The target is an HNH endonuclease from Planctomycetota.

Target sequence: MARCERGYLCKVCGKEVEELTESDLYLRYVLGEVDPELLHKLPERHIRCNPVLAQFIVAPGWPSIAIEGAFAKTELDPQFVALEESRVTRGYLRLQELGRLGLPIHDYPLPESRPEGQSSEASPR

Starting nanobody, numbered sequentially along the chain: QLQLVESGGGLVQAGGSMRLSCAASRNSDVAAMGWHRQAPGKQRELVAKILFTSINYADSVKGRFTISRDNTKNTVYLQMNSLKVEDTAVYYCAAALSDDIGSYWGQGTQVTVSS

The predicted pose of the binder on its target:
């Protein structure tokens, strides 16, 4: 959470989202899916309470999550699933390490999820 | 509880174009939207899906169909170009909410491609 992590309740289960490492909002931000100006306004939830996204986490210590229907991994193209598993798992692992990295919030996103302007700023000329 | 309304189907000649729309009837936290189709005598199959920012197409439609989404309206579109007779099917919109383990389906819209 950007401001007060202990005061924010999960929209889905109603229990407190106690750690940045549990936050679906910040996972989606790491993946480049959330406008940083909206972080303090958007609702919070646990990663496990967004199973459409969480089903793609394949990491040690993360219990597998399954959903049913048209967006379950078993109903999606296998190559697409492999790419999403790689992408979402990398975002999850980065989120787990953000406290140790000491990064400012605007640097939380994965490098591949940042705007084109980052590569322009790093121009070799 | 989420209702999906498809529109835009009908009859089109081969080589033609058509655009389908699907709107969620309520503002909801919609994590994924997409299209499936079912031709006569066949199983329902994927056409195209958007999960958050990721897009997936069936091989049979790549380069001819384009999926897009207007998040302000919770509406997904399917632009279908270079239509072939084998694209004839009932097209179903599907959606998933961020907090639900299941899917929601529309009633389907018929697309018929004549030679």
């Amino acid at each position: 959470m950007a401001r007060c992590e202990r005061g924010y309740l999960c929209k889905v289960c109603g229990k407190e989202v106690e750690e940045l490492t549990e936050s679906d909002l910040y996972l989606r931000y790491v993946l480049g899916e959330v406008d940083p100006e909206l972080l303090h306004k958007l609702p919070e939830r646990h990663i496990r309470c967004n199973p459409v996204l969480a089903q793609f986490i394949v990491a040690p210590g993360w219990p597998s999550i399954a959903i049913e229907g048209a967006f379950a991994k078993t109903e999606l193209d296998p190559q697409f699933v492999a790419l999403e598993e790689s992408r979402v798992t990398r975002g999850y692992l980065r989120l787990q390490e953000l406290g140790r990295l000491g990064l400012p919030i605007h640097d939380y996103p994965l490098p591949e999820s940042r705007p084109e302007g980052q590569s322009s700023e790093a121009s070799p000329r | 509880q989420l209702q999906l309304v498809e529109s835009g189907g009908g009859l089109v000649q081969a080589g033609g174009s058509m655009r389908l729309s699907c709107a969620a009837s309520r503002n909801s936290d919609v994590a994924a939207m997409g299209w499936h189709r079912q031709a006569p005598g066949k199983q329902r199959e994927l056409v195209a899906k958007i999960l958050f920012t990721s897009i997936n197409y069936a091989d049979s439609v790549k380069g001819r169909f384009t999926i897009s989404r207007d998040n302000t309206k919770n509406t997904v579109y399917l632009q279908m170009n270079s239509l072939k007779v084998e694209d004839t099917a009932v097209y179903y919109c599907a959606a998933a909410l961020s907090d639900d383990i299941g899917s929601y389906w529309g009633q389907g819209t018929q697309v018929t491609v004549s030679s």

Every structure and every change in binding here comes from a computer prediction of the interface, and none has been measured.

## Mutant 1: Asn56 and Ile101

We begin with Asn56→Gly and Ile101→Arg in the binder. Asn56, in CDR2, rests against target Phe80. Ile101, in CDR3, lies on target Ile67 and shares a backbone hydrogen bond with target Glu68. Once both substitutions are made, the predicted interaction is much the same, so the starting design remains our running best.

Gly56 gives up its contact, while Arg101 keeps the old ones and adds target Pro51 and a hydrogen bond to the Ala66 backbone. Binder Lys49 also trades target Ala70 and Phe71 for Phe80. Gains and losses may simply cancel.

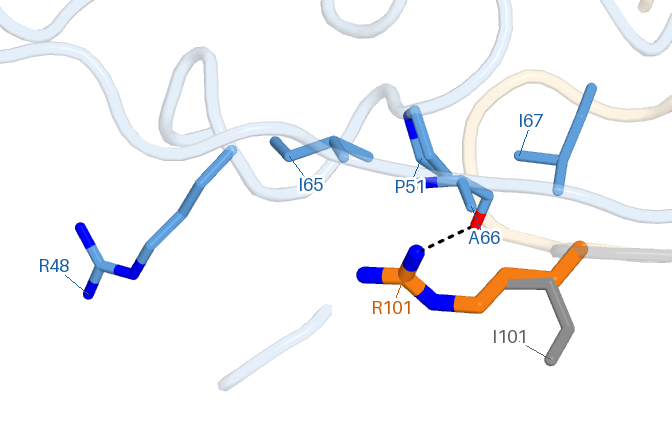
Ile101→Arg near target Pro51, Ala66 and Ile67, with the old side chain gray, the new one orange and target residues blue. In every panel, a dashed line is a polar contact in that particular model; the text goes by what most predictions agree on, which may be fewer bonds.

## Mutant 2: Asp29 and Gly34

Next come Asp29→Tyr and Gly34→Phe, in CDR1. Asp29 forms a salt bridge with target Arg45, and Gly34 just grazes target Phe71. In the presence of this pair, predicted binding appears sharply diminished, and we keep neither.

The binder can no longer be placed reliably, so we have no new contacts to read. Losing the salt bridge could be responsible, as could forcing a ring into glycine's space.

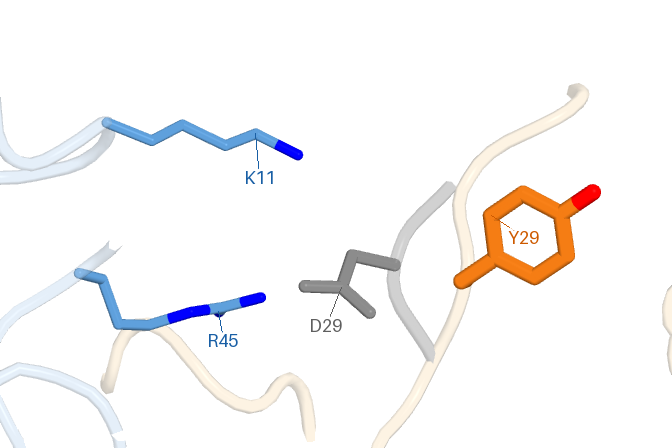
Asp29→Tyr, overlaid on the earlier design's pose, near target Lys11 and Arg45.

## Mutant 3: Thr53

Thr53→Ser trims a methyl group from a CDR2 residue lying against target Glu33. Computed against the running best, the outcome is flat for binding, and threonine stays.

Serine still touches Glu33 and hydrogen-bonds to it, while binder Ser103 slips off target Gly69. The methyl seems to matter little.

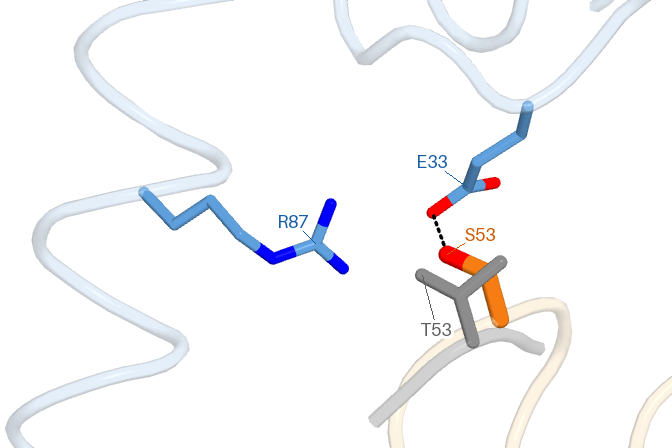
Thr53→Ser beside target Glu33 and Arg87.

## Mutant 4: Leu51

Now take Leu51→Asp. This CDR2 leucine sits among the target's Phe56, Phe71 and Phe80. For this variant, we'd expect weaker binding than the running best's, so we keep leucine.

No dependable binding arrangement emerges. The likely trouble is burying a charge: aspartate must shed water, and these aromatic rings offer little in return.

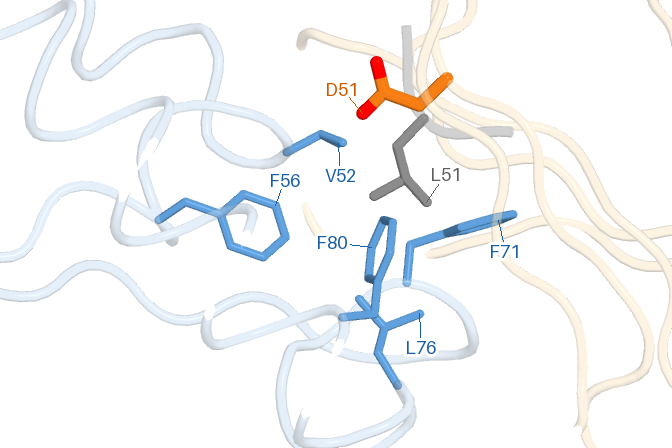
Leu51→Asp, overlaid on the earlier design's pose, among target Phe56, Phe71 and Phe80.

## Mutant 5: Leu51 and Ser103

Here Leu51→Ile, in that same aromatic patch, comes with Ser103→Asp. Ser103, in CDR3, touches target Gly69 and hydrogen-bonds to the Ala70 backbone. Once these are made, the modelled interaction is preserved at about the running best's level, and neither is carried forward.

Ile51 keeps the rings and adds target Leu76, and Asp103 makes the contacts serine did. Both apparently do much the same job as before.

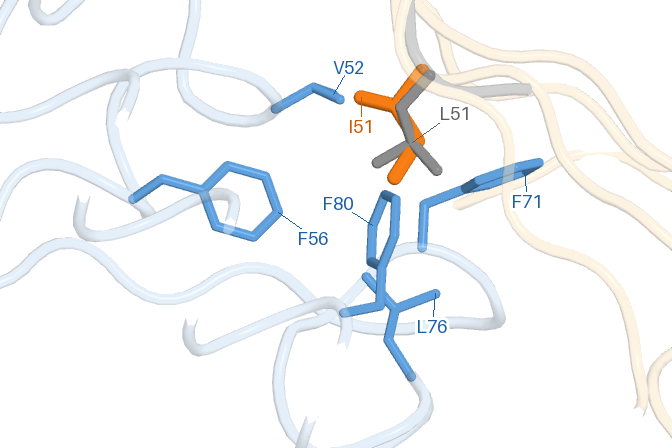
Leu51→Ile among target Phe56, Phe71, Leu76 and Phe80.

## Mutant 6: Phe52

Phe52→Tyr adds a hydroxyl to a CDR2 ring that contacts target Arg28, Asn50 and Leu53. With tyrosine present, predicted binding appears enhanced, and this becomes the running best.

The ring stays against Arg28 and Asn50, leaves Leu53, and gains a hydrogen bond to Asn50. Tyrosine probably suits this partly polar site because it can both pack and bond.

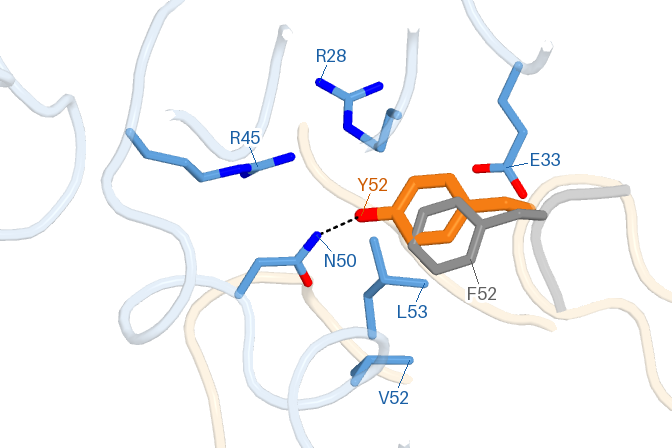
Phe52→Tyr beside target Arg28, Asn50 and Leu53.

## Mutant 7: Leu51 and Ser54

Now we pair Leu51→Phe, in the aromatic patch, with Ser54→Asn. Ser54 touches target Phe80 and hydrogen-bonds to the helical residues Glu84 and Arg87. Against the running best, the computed outcome is negative for binding, and both are dropped.

Phe51 adds target Val52 and Leu76, but Asn54 holds only Glu84, and binder Lys49 loses a hydrogen bond to the target's Glu75 backbone. Crowding at 51 or the losses at 54 could explain it.

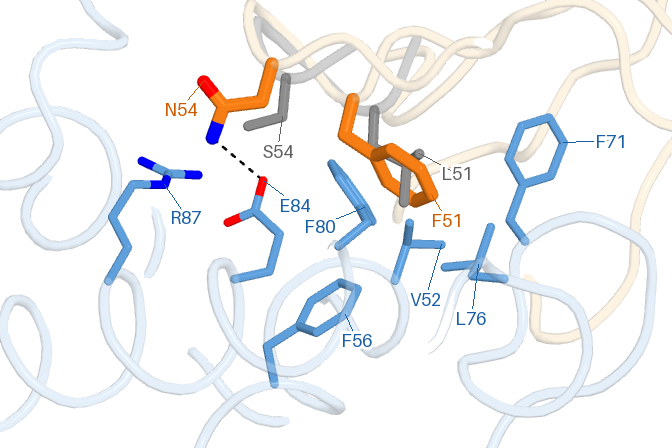
Leu51→Phe and Ser54→Asn with target Phe56, Phe71, Phe80, Glu84 and Arg87.

## Mutant 8: Ser54

What about Ser54→Arg alone, replacing the serine that meets target Phe80, Glu84 and Arg87? For this variant, we'd expect stronger binding than the running best's, and we carry it forward.

Arginine lies along those same residues and forms a salt bridge with Glu84, while binder Leu51 picks up target Leu76. These gains presumably outweigh having the positive Arg87 close by.

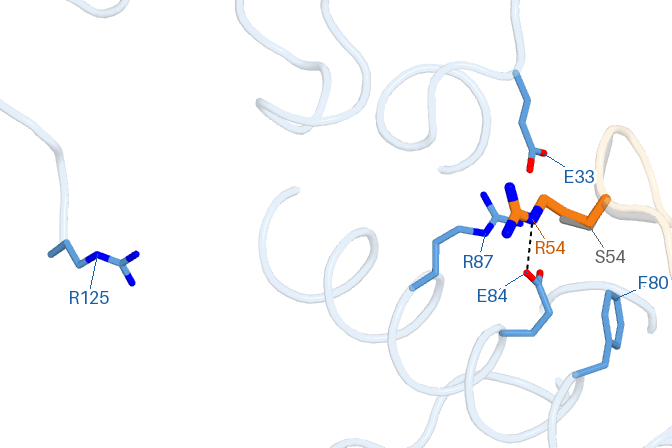
Ser54→Arg beside target Phe80, Glu84 and Arg87.

## Mutant 9: Leu51 and Ser103

Leu51→Phe returns, with Ser103→Ala. Leu51 now touches target Leu76 as well as the rings, and Ser103 meets target Gly69 and Ala70. Once both are made, the predicted interaction is undermined, so the running best stands.

Ala103 touches target Phe71 but loses serine's contacts, including the hydrogen bond. Phe51 again reaches target Val52, and binder Lys49 again loses target Glu75. That repetition suggests the ring disturbs its neighbors, though neither mutant isolates it.

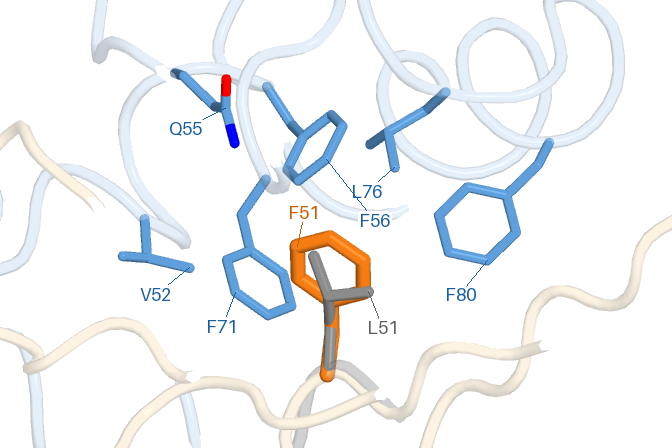
Leu51→Phe among target Val52, Phe56, Phe71, Leu76 and Phe80.

## Mutant 10: Tyr52

Tyr52→Arg replaces the ring that leans on target Arg28 and bonds to Asn50. In its presence, modelled binding appears diminished, and tyrosine stays.

Arg52 still touches Arg28, but loses the hydrogen bond and brings positive charge near target Arg28 and Arg45. Elsewhere, binder Asp59 approaches the similarly charged target Asp77. Repulsion is a plausible cause, and unlike Arg54, this arginine has no salt bridge to compensate.

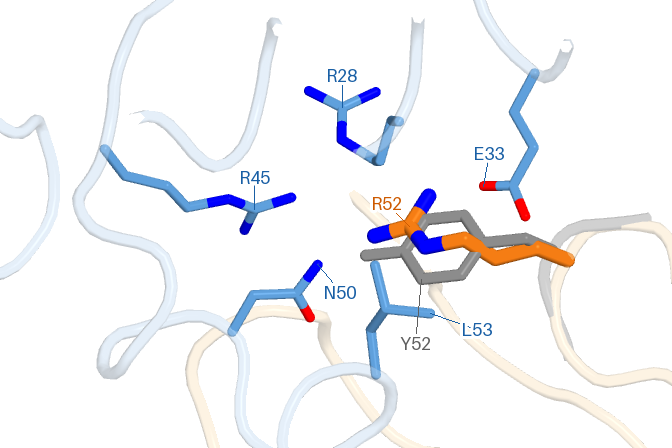
Tyr52→Arg near target Arg28, Arg45 and Asn50.

## Mutant 11: Ile101

Ile101→Thr puts a smaller, more polar residue where isoleucine meets target Ile67 and Glu68. The computed comparison with the running best comes out flat, so we retain isoleucine.

Threonine keeps the Ile67 contact and the Glu68 hydrogen bond. That bond joins backbone to backbone, which may explain the tolerance.

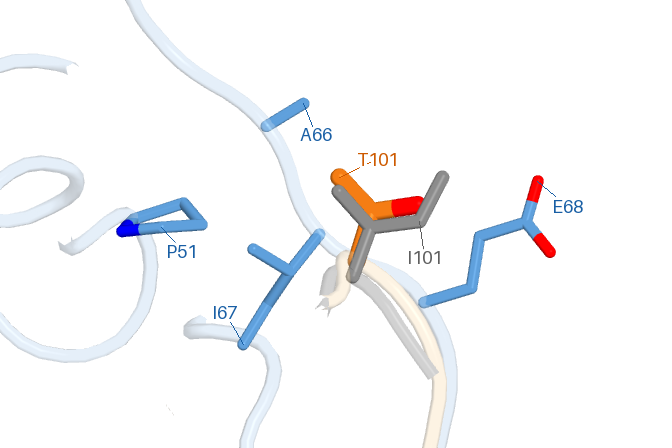
Ile101→Thr beside target Ile67 and Glu68.

## Mutant 12: Ser98 and Asp99

Staying in CDR3, we have Ser98→Ala and Asp99→Gly. Ser98 hydrogen-bonds to target Arg45, and Asp99 rests on target Val12. For this variant, we'd expect binding to be stronger, and it becomes the running best.

Ala98 now sits against Arg45, and Gly99 makes a backbone hydrogen bond with target Cys49. Glycine's flexibility may let the loop settle, or removing a charge beside valine may help. We can't divide the credit between the substitutions.

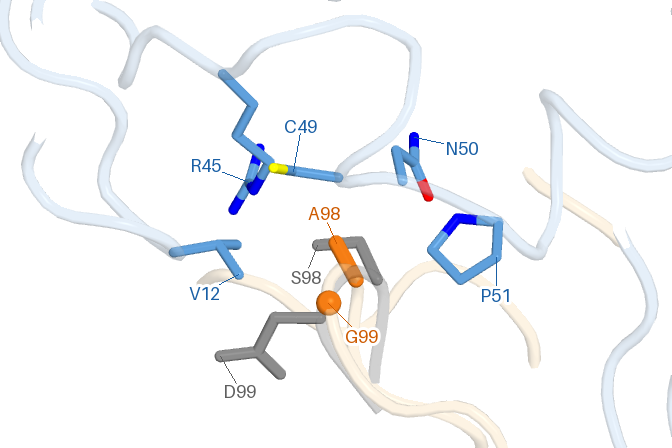
Ser98→Ala and Asp99→Gly near target Val12, Arg45 and Cys49.

## Mutant 13: Ser28

Ser28→Ile changes a CDR1 residue with no consistent target contact. Once it is made, the predicted interaction is weakened, and we keep serine.

Isoleucine only brushes target Lys11. The contacts don't explain this loss.

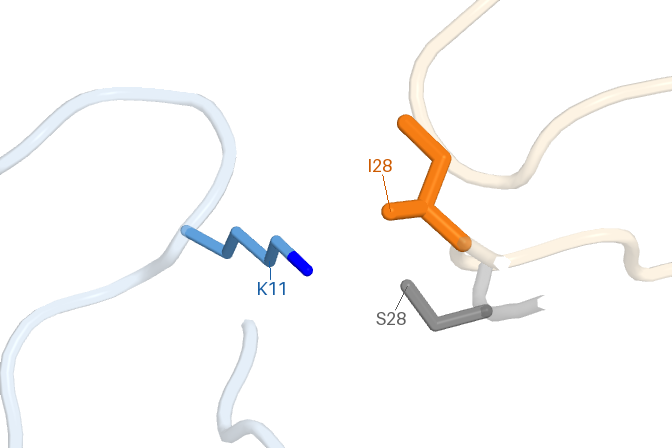
Ser28→Ile near target Lys11.

## Mutant 14: Ala98 and Asp100

Next are Ala98→Ser and Asp100→Trp. Ala98 lies against target Arg45, and Asp100 skims target Pro51 and Val52. With both present, computed binding appears diminished, so neither is kept.

Ser98 still touches Arg45, Trp100 hardly reaches Pro51, and binder Lys49 gains packing against target Ala70. Perhaps the large ring finds nowhere to bury itself, but the contacts give no clear answer.

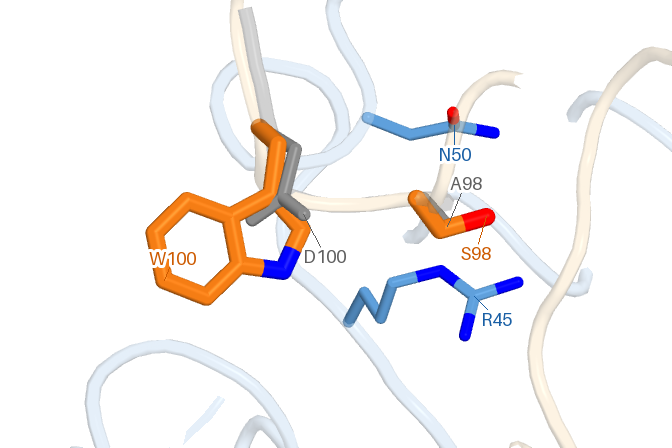
Ala98→Ser and Asp100→Trp with target Arg45 and Asn50.

## Mutant 15: Asn56

Consider Asn56→Arg. At this point Asn56 touches target Phe80 and hydrogen-bonds to the backbone of target Asp77. Computed against the running best, the outcome is strongly negative, and asparagine stays.

Arg56 keeps Phe80 and even forms a salt bridge with Asp77. However, binder Lys49 loses its bond to target Glu75, and binder Leu51 loses target Leu76. The long side chain seems to gain its salt bridge at its neighbors' expense.

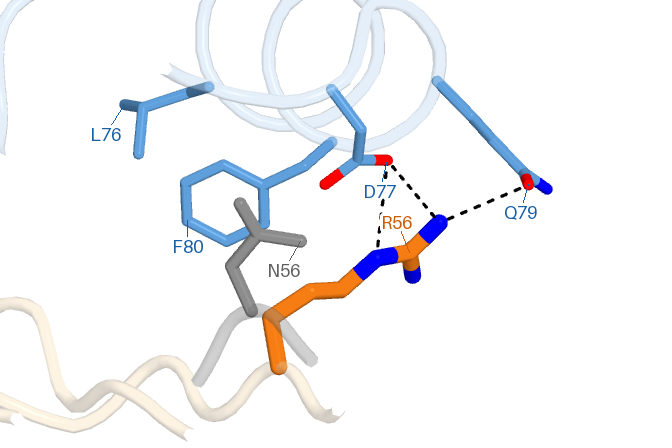
Asn56→Arg beside target Leu76, Asp77 and Phe80.

## Mutant 16: Leu51 and Ile101

Now Leu51→Ile comes with Ile101→His. Leu51 contacts the target's aromatic patch and Leu76, while Ile101 meets target Ile67 and Glu68. For this variant, we'd expect stronger binding than the running best's, so both go forward.

Ile51 lets go of Phe80 but keeps the rest, and His101 adds target Pro51 to the existing contacts. That extra packing may help. Still, Arg101 also reached Pro51, and Ile51 appeared before, each in a pair with no predicted gain, so we can't credit either substitution alone.

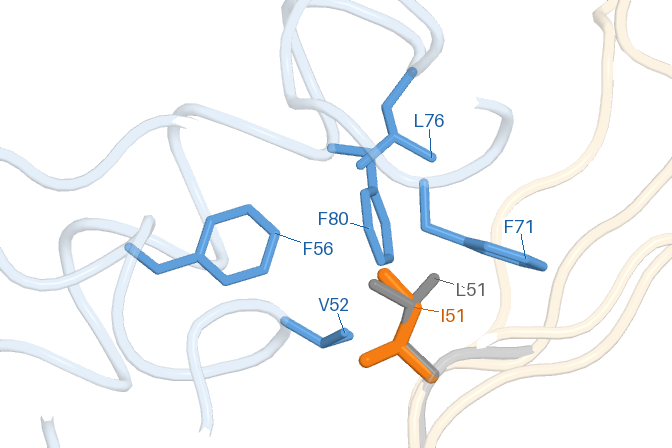
Leu51→Ile among target Phe56, Phe71, Leu76 and Phe80.

## Mutant 17: Gly99 and His101

Here we make Gly99→Ser and His101→Ile. Gly99 bonds to the target's Cys49 backbone, and His101 meets target Pro51, Ile67 and Glu68. Once these are made, the modelled interaction is undermined, and the running best stands.

Ser99 exchanges the Cys49 bond for contact with target Val12, and Ile101 loses Pro51. Either change could loosen the fit of CDR3.

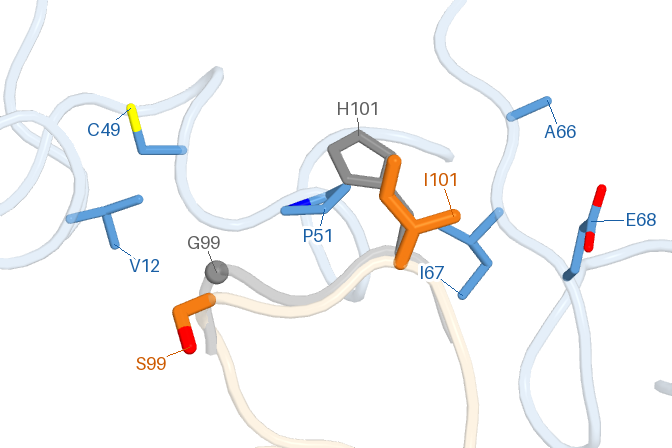
Gly99→Ser and His101→Ile with target Val12, Cys49, Pro51 and Ile67.

## Mutant 18: Thr53 and Ala96

Take Thr53→His with Ala96→Met. Thr53 now hydrogen-bonds to target Glu33, and Ala96, in CDR3, touches target Phe71. In their presence, predicted binding appears essentially unaffected, and we adopt neither.

Met96 adds target Val52 and Ile67, while His53 touches Glu33 without bonding. Binder Ala31 loses Val52, and binder Gly99 loses its bond to target Cys49. The added packing may just offset those losses.

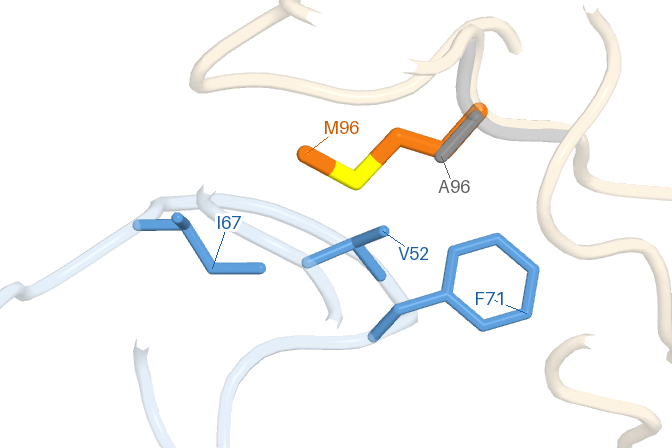
Ala96→Met among target Val52, Ile67 and Phe71.

## What this target wants

The overall best is mutant 16, predicted to bind far better than the start. It carries Leu51→Ile, Phe52→Tyr, Ser54→Arg, Ser98→Ala, Asp99→Gly and Ile101→His.

Its sequence: QLQLVESGGGLVQAGGSMRLSCAASRNSDVAAMGWHRQAPGKQRELVAKIIYTRINYADSVKGRFTISRDNTKNTVYLQMNSLKVEDTAVYYCAAALAGDHGSYWGQGTQVTVSS

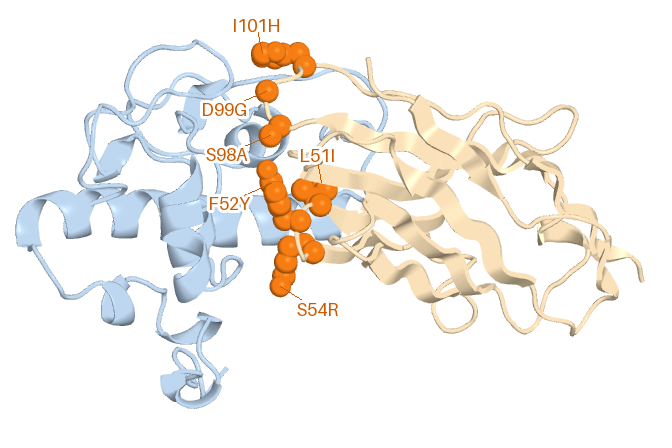
The whole final complex, with the target pale blue, the binder pale orange and the side chains that differ from the start as orange spheres.

So what do the predictions favor? In the binder's CDR2, they favor isoleucine or leucine at 51, against the target's hydrophobic patch around Phe56 and Phe71. They favor tyrosine at 52, bonding to target Asn50, and arginine at 54, pairing with target Glu84. Those two are our clearest lessons, because each was tested alone.

In CDR3, they favor small residues at 98 and 99, and histidine at 101 with its backbone bonded to target Glu68, though this evidence comes from paired substitutions. The best design also preserves binder Asp29's salt bridge to target Arg45, and the hydrogen bonds from binder Lys49, Asn56 and Ser103 to the target's backbone. Position 53 looks forgiving.

The predictions disfavor aspartate at binder position 51, arginine at 52 or 56, and isoleucine at 28. Less certainly, they disfavor bulky rings at 29, 34, 51 and 100, which were tried only in pairs. And as Arg56 suggests, even an attractive new contact has to be weighed against the ones it disturbs.